How does an antibody hold on to a surface that sets positive charge beside hydrophobic side chains? Arginines call for carboxylates and hydrogen bonds, while nonpolar patches call for close packing away from water. This site on an HTH binding protein from Gaiavirus asks an antibody Fv to supply both. All structures and binding effects described here are computed, not measured.

Target sequence: MPQFIDDPRWSTENVSKIMQHNGIHSPADLAKAIPISRATLYRAFGTNWSGRATERLVEAIAVRFRVPSYLLVKESPCSAPQPTKRPESGKRNRSGSRGDR

Starting Fv: VH: EVQLVESGGGLVQPGGSLRLSCAASGFTFSDYSMSWVRQAPGKGLEWVSLILAPLGVIYYADSVKGRFTISRDNSKNTLYLQMNSLRAEDTAVYYCAREAHTETADYFDVWGQGTLVTVSS VL: DIQMTQSPSSLSASVGDRVTITCQASQDISTQLNWYQQKPGKAPKLLIYDATKLQTGVPSRFSGSGSGTDFTFTISSLQPEDIATYYCQQSKSSSLTFGQGTKVEIK

Numbering is sequential along each chain rather than following an antibody scheme. Binder residues carry VH or VL, and all others belong to the target.

At the start, VH Glu99 and VH Asp106 in CDR-H3 form salt bridges with target Arg66, while CDR-H2 lies against the helix bearing Lys17, Ile18 and His21. Each candidate is built from the current lead and compared with it, beginning with this design.

## VH L50Y

VH Leu50, in CDR-H2, only grazes target Arg66. What happens with tyrosine here?

Prediction: The swap is strongly deleterious. No reliable pose emerges, so new contacts cannot be read, but the larger ring may crowd its neighbours.

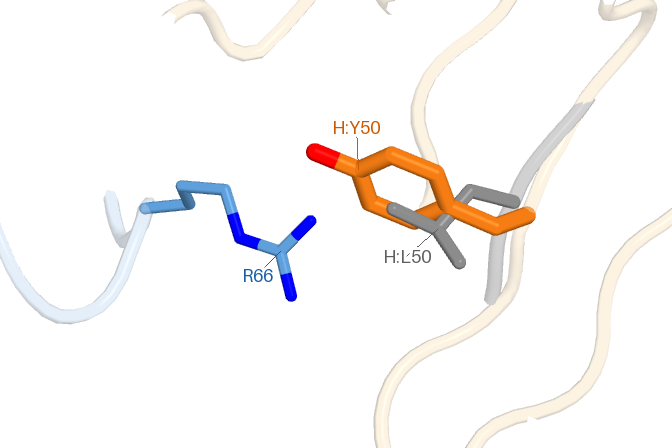
VH L50Y is laid onto the earlier pose near Arg66, with the old side chain gray, the new one orange and target residues blue. Here and below, any dashes link polar atoms that lie close in one sampled model; a bond that most other predictions lack is treated as absent in the text.

## VH D106N

VH Asp106 forms salt bridges with target Arg64 and Arg66. Can asparagine take its place?

Prediction: The effect is strongly deleterious, and the complex cannot be modelled with confidence. Asparagine keeps roughly the same shape without the charge, which suggests that the charge is what matters.

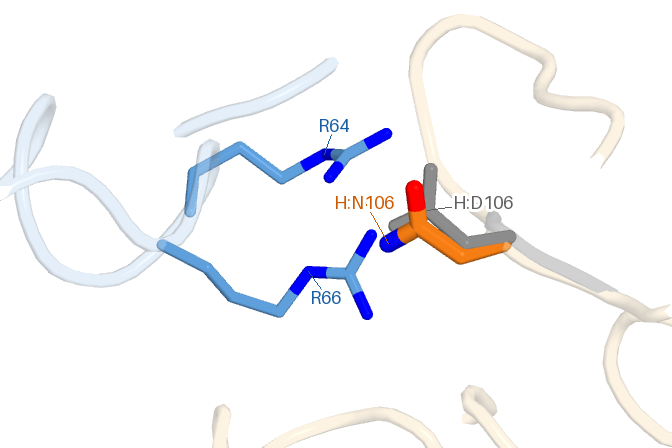
VH D106N is laid onto the earlier pose beside target Arg64 and Arg66.

## VH T104K

VH Thr104, in CDR-H3, brushes target Lys32, Ala33 and Arg64. How does lysine fare?

Prediction: Lysine is deleterious. The binder adopts a different pose, with VH Lys104 skimming Pro35, Ile36 and Ser37. Repulsion from Lys32 and Arg64 may contribute in this version of the loop.

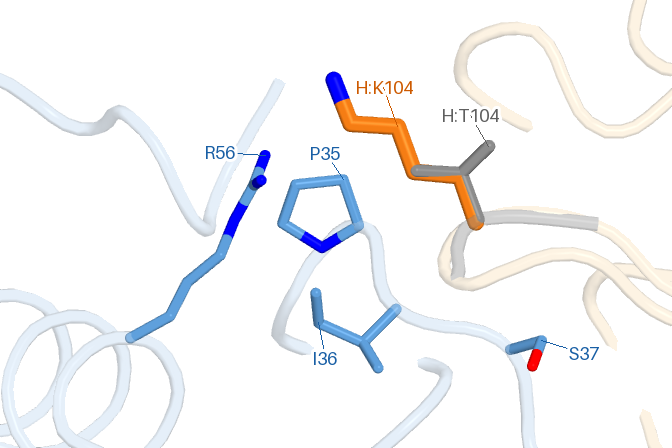
VH T104K appears in the new pose with target Pro35, Ile36, Ser37 and Arg56.

## VH L50R and VH E103D

VH Leu50 grazes target Arg66. In CDR-H3, VH Glu103 hydrogen-bonds through its backbone to Arg64 and lies near the like charge of Asp29. What do arginine and a shorter acid do together?

Prediction: The pair is strongly deleterious and yields no dependable pose. The new arginine may repel Arg66, and aspartate retains the negative charge, but the two effects cannot be separated.

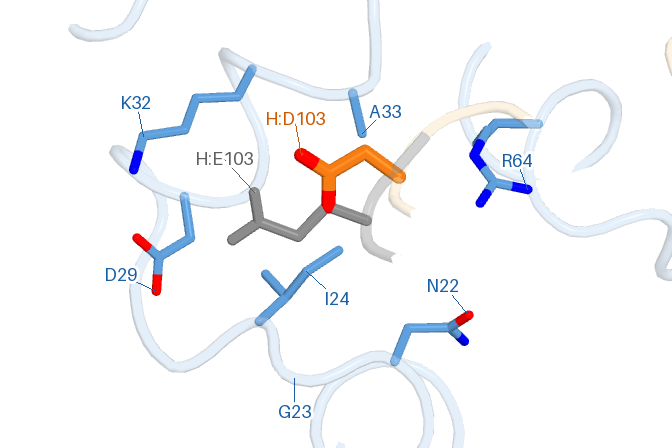
VH E103D is laid onto the earlier pose near target Asn22, Ile24, Asp29 and Arg64.

## VH Y59V and VH T104Q

VH Tyr59, in CDR-H2, rests against target Arg66 and hydrogen-bonds to its backbone, while VH Thr104 lightly touches Lys32, Ala33 and Arg64. What if they become valine and glutamine?

Prediction: Together the swaps are strongly deleterious, leaving the pose uncertain. Valine cannot supply tyrosine's hydroxyl or its reach, a plausible cause, although glutamine may contribute.

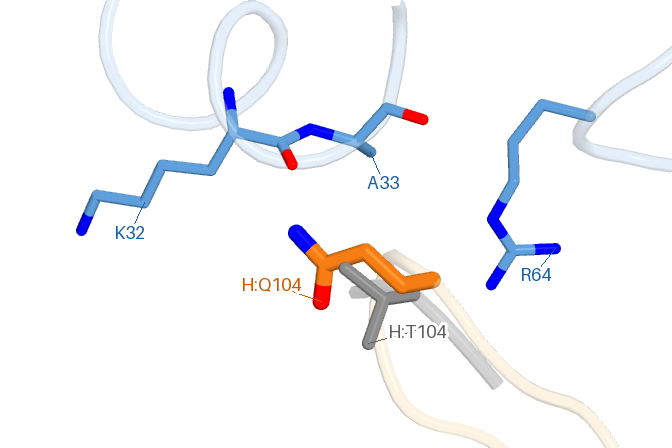
VH T104Q is laid onto the earlier pose beside target Lys32, Ala33 and Arg64.

## VL S94D

VL Ser94, in CDR-L3, sits against target Arg66. What does a negative charge do here?

Prediction: The swap is neutral and is not kept. VL Asp94 still touches Arg66 but forms no salt bridge, so proximity of opposite charges is apparently not enough.

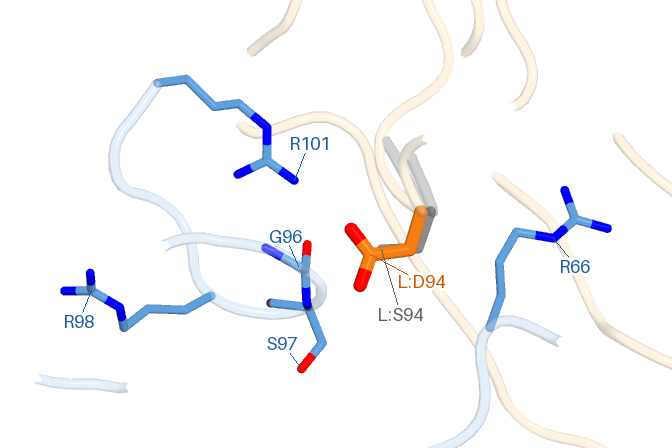
VL S94D appears in the new pose with target Arg66, Arg98 and Arg101.

## VH L55H and VH D106Y

VH Leu55, in CDR-H2, lies against target Asn14, Lys17 and Ile18, and VH Asp106 pairs with Arg64 and Arg66. How do aromatic rings serve at both positions?

Prediction: This candidate is strongly deleterious, with no trustworthy pose. Given VH D106N, losing the carboxylate could be sufficient, and the histidine's share is unknown.

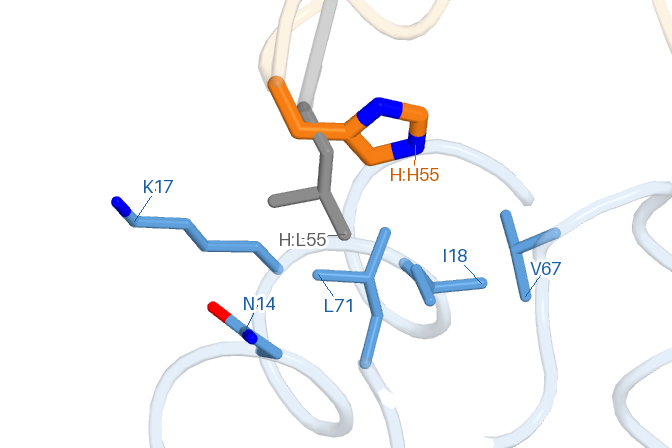
VH L55H is laid onto the earlier pose among target Asn14, Lys17, Ile18, Val67 and Leu71.

## VH T102E

VH Thr102, in CDR-H3, hydrogen-bonds to target Arg64 through its backbone. What follows from a glutamate side chain?

Prediction: Glutamate is beneficial, and this candidate becomes the current lead. The backbone bond persists, the pose shifts, and VH Leu55 loses contact with Lys17. No new salt bridge explains the gain, though general attraction to this basic site may help.

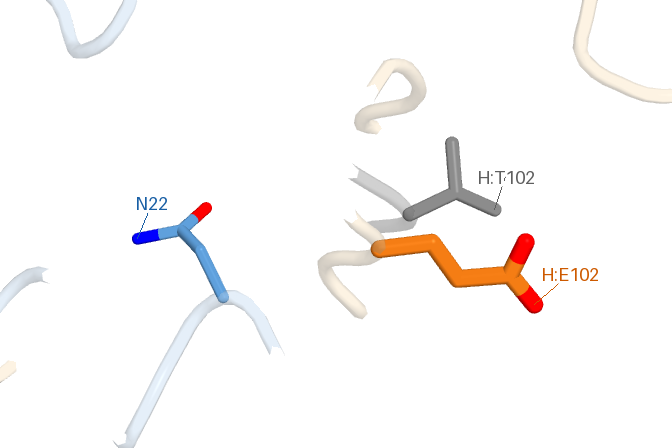
VH T102E is shown with target Asn22.

## VH T104K alongside VH Glu102

In the current lead, VH Thr104 rests on target Ala33. What does lysine do in this setting?

Prediction: This time it is neutral, and threonine stays. Lysine keeps the Ala33 contact as the pose shifts. The backbone of VH Ala105 gains a hydrogen bond to Arg64, that of VH Glu102 loses its own, and VH His101 no longer packs against Asn22. The added glutamate may offset lysine's charge, a reminder that a swap's effect depends on its background.

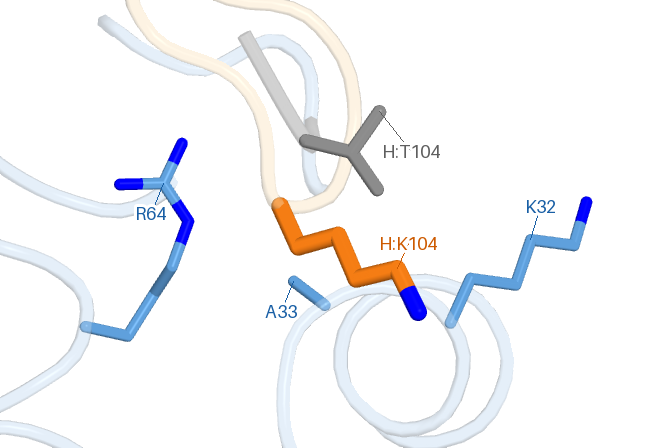
VH T104K is shown with target Lys32, Ala33 and Arg64.

## VH L55R

VH Leu55 now nestles against target Asn14, Ile18 and Leu71. How does arginine compare?

Prediction: Arginine is strongly deleterious. In a different pose, it hydrogen-bonds to the backbone of Tyr42 and Phe45 and touches Gly46. Its charge probably suits the largely nonpolar patch poorly, and bonds made elsewhere do not compensate.

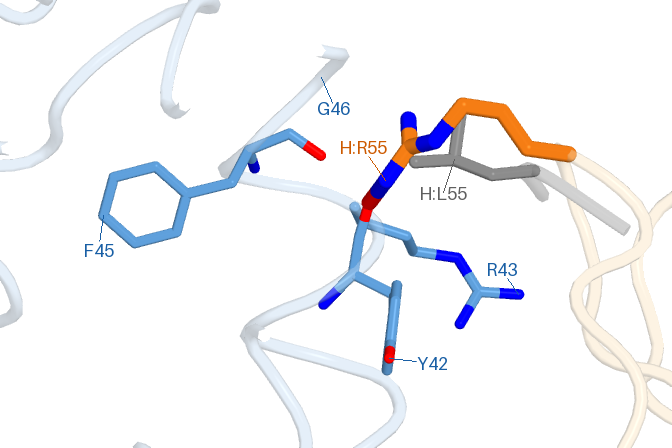
VH L55R appears in the new pose with target Tyr42, Arg43, Phe45 and Gly46.

## VH V57I and VH E103A

VH Val57, in CDR-H2, contacts target Val67 and Pro68. VH Glu103 touches Ile24, bonds through its backbone to Asn22 and Arg64, and remains near Asp29. What comes of enlarging the first and trimming the second?

Prediction: The combination is beneficial, and both swaps enter the current lead. The pose shifts, VH Ile57 additionally reaches Leu71, and VH Ala103 keeps the backbone bonds and Ile24 contact without a charge near Asp29. Better packing, less repulsion or both could be responsible.

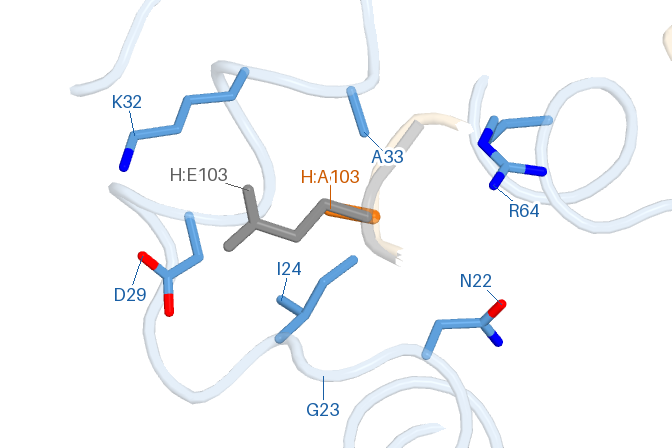
VH E103A is shown with target Asn22, Ile24, Asp29 and Arg64.

## VL S94R and VL S95F

VL Ser94 touches target Arg66, while its neighbour VL Ser95 has no consistent target contact. What do arginine and phenylalanine bring?

Prediction: Their joint effect is strongly deleterious, and no convincing pose results. Repulsion from Arg66 or added bulk in CDR-L3 might be the cause, but neither swap is tested alone.

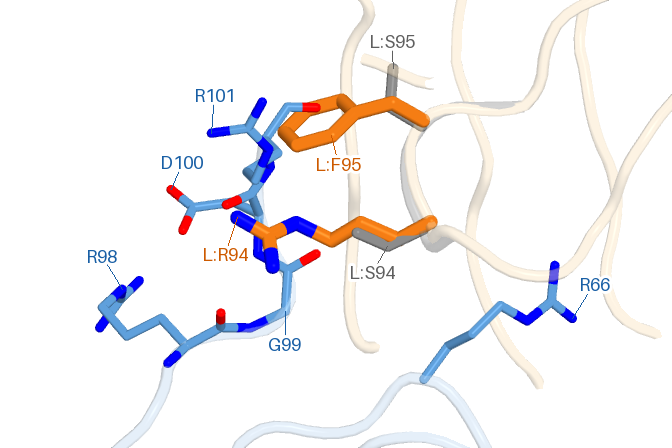
VL S94R and VL S95F are laid onto the earlier pose near target Arg66, Arg98, Asp100 and Arg101.

## VH H101D

VH His101, in CDR-H3, leans on target His21. How does another acid in this loop fare?

Prediction: The swap is strongly deleterious and leaves the pose unresolved. Aspartate probably cannot reproduce the ring's packing, however basic the wider site is.

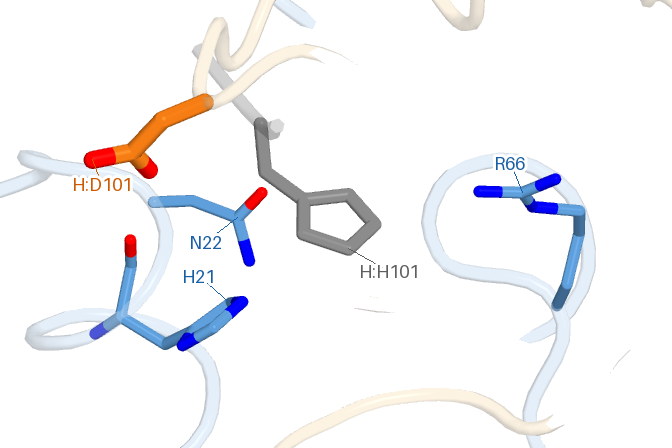
VH H101D is shown with target His21, Asn22 and Arg66.

## VH E102T

VH Glu102 meets target Arg64 through a backbone hydrogen bond. What happens if threonine returns?

Prediction: The reversal is strongly deleterious, with no reliable pose. Swaps in both directions thus favor glutamate, perhaps through long-range electrostatics or loop shape. The backbone bond, which either residue can make, does not explain it.

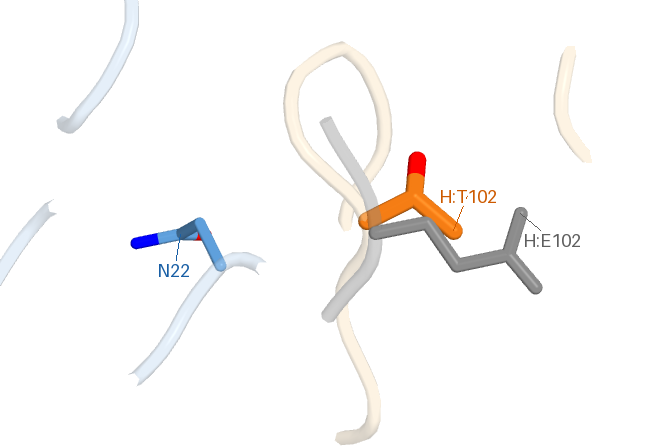
VH E102T is laid onto the earlier pose beside target Asn22.

## VH A53Q

VH Ala53, in CDR-H2, only just reaches target His21. What does the longer glutamine do?

Prediction: It is beneficial and joins the current lead. VH Gln53 packs against His21, and the gain likely comes from turning a marginal contact into a fuller one.

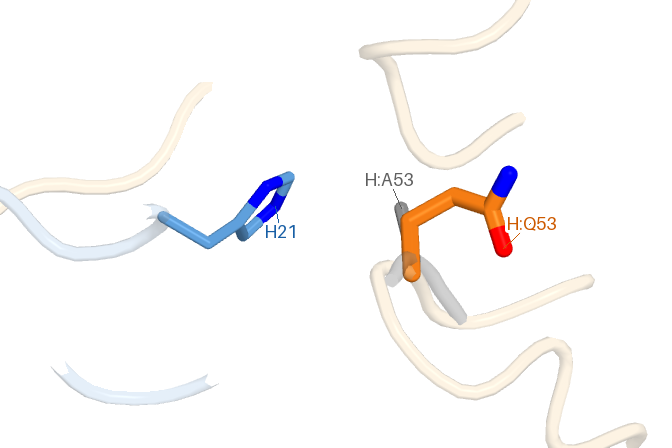
VH A53Q is shown with target His21.

## VH P54S

VH Pro54, in CDR-H2, fits against target Lys17, Ile18 and His21. How does a small polar residue compare?

Prediction: Serine is strongly deleterious, and the binder cannot be placed confidently. Proline offers both a nonpolar ring and a restrained backbone, and losing either could matter.

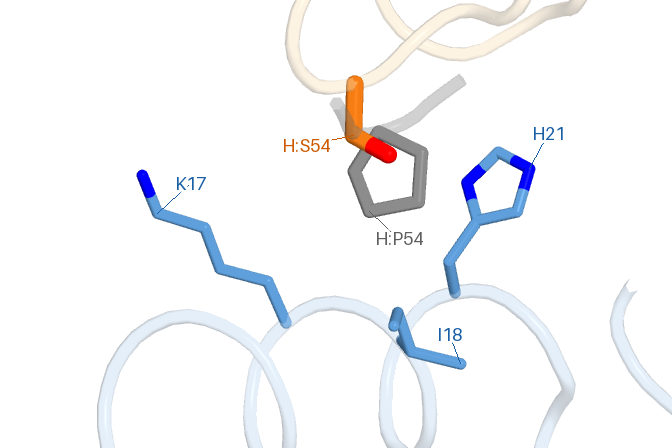
VH P54S is laid onto the earlier pose against target Lys17, Ile18 and His21.

## VH D31E and VL S93L

VH Asp31, in CDR-H1, hydrogen-bonds through its backbone to target His21, and VL Ser93, in CDR-L3, brushes Arg66. What if both side chains grow?

Prediction: The pair is deleterious. VH Glu31 keeps the backbone bond and VL Leu93 still only brushes Arg66, so the contacts reveal neither the reason nor the swap responsible.

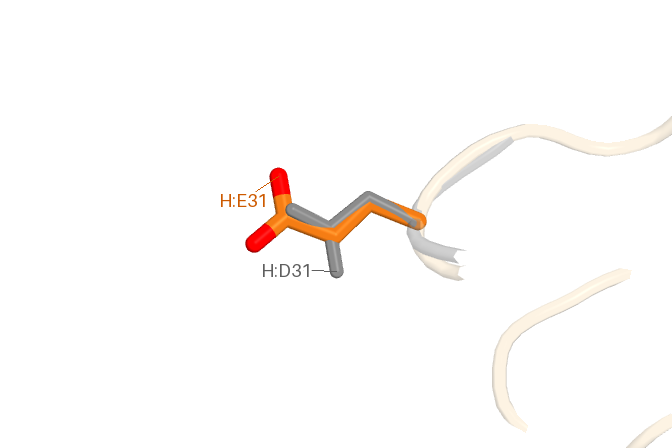
VH D31E appears in the new pose, with no target residue close enough to be drawn.

## VH P54E

VH Pro54 still lies against target Lys17, Ile18 and His21. What does glutamate do near that lysine?

Prediction: The outcome is strongly deleterious. The pose shifts, and VH Glu54 touches only His21, with no salt bridge to Lys17. As with serine, proline's packing or rigidity seems hard to replace.

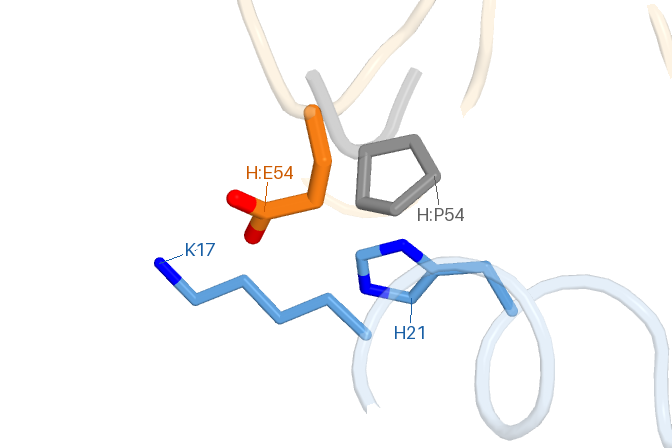
VH P54E appears in the new pose with target Lys17 and His21.

## What this target wants

The best design carries VH A53Q, V57I, T102E and E103A. Together they are predicted to be strongly beneficial relative to the start, and the interface is modelled with confidence.

Final Fv: VH: EVQLVESGGGLVQPGGSLRLSCAASGFTFSDYSMSWVRQAPGKGLEWVSLILQPLGIIYYADSVKGRFTISRDNSKNTLYLQMNSLRAEDTAVYYCAREAHEATADYFDVWGQGTLVTVSS VL: DIQMTQSPSSLSASVGDRVTITCQASQDISTQLNWYQQKPGKAPKLLIYDATKLQTGVPSRFSGSGSGTDFTFTISSLQPEDIATYYCQQSKSSSLTFGQGTKVEIK

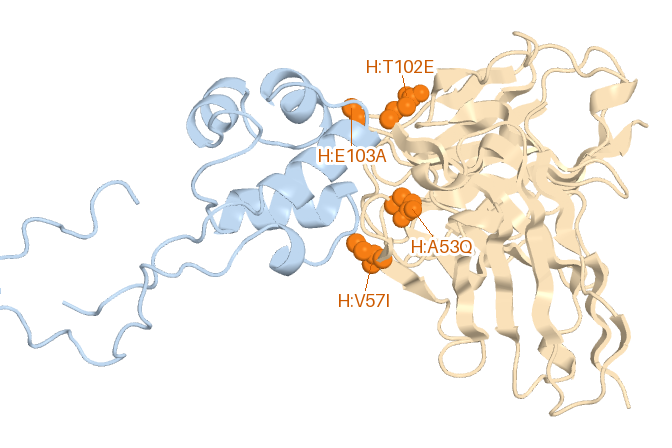
The whole final complex shows the target in pale blue and the binder in pale orange, with side chains that differ from the start as orange spheres.

At target Arg64 and Arg66, the predictions favor well-placed acids. The clearest case is VH Asp106, which bridges both, while VH Glu102 is preferred without a salt bridge of its own. VH Glu99, VH Leu52 and VH Tyr59 also meet Arg66, though none is tested alone.

Elsewhere the predictions favor close packing: VH Pro54 and VH Leu55 against Ile18, and VH Gln53 and VH His101 against His21. A larger aliphatic side chain at VH 57, reaching Leu71, and a small uncharged one at VH 103, near Asp29, are supported as a pair.

They argue against neutralizing VH Asp106, putting charge at VH 54, 55 or 101, or giving up the proline for serine. Larger residues at VH 50 and in CDR-L3, including arginines near Arg66, also look unfavorable, though that evidence comes mostly from paired swaps. Predicted binding is best when carboxylates face the arginines and snug, uncharged side chains cover the surface beside them.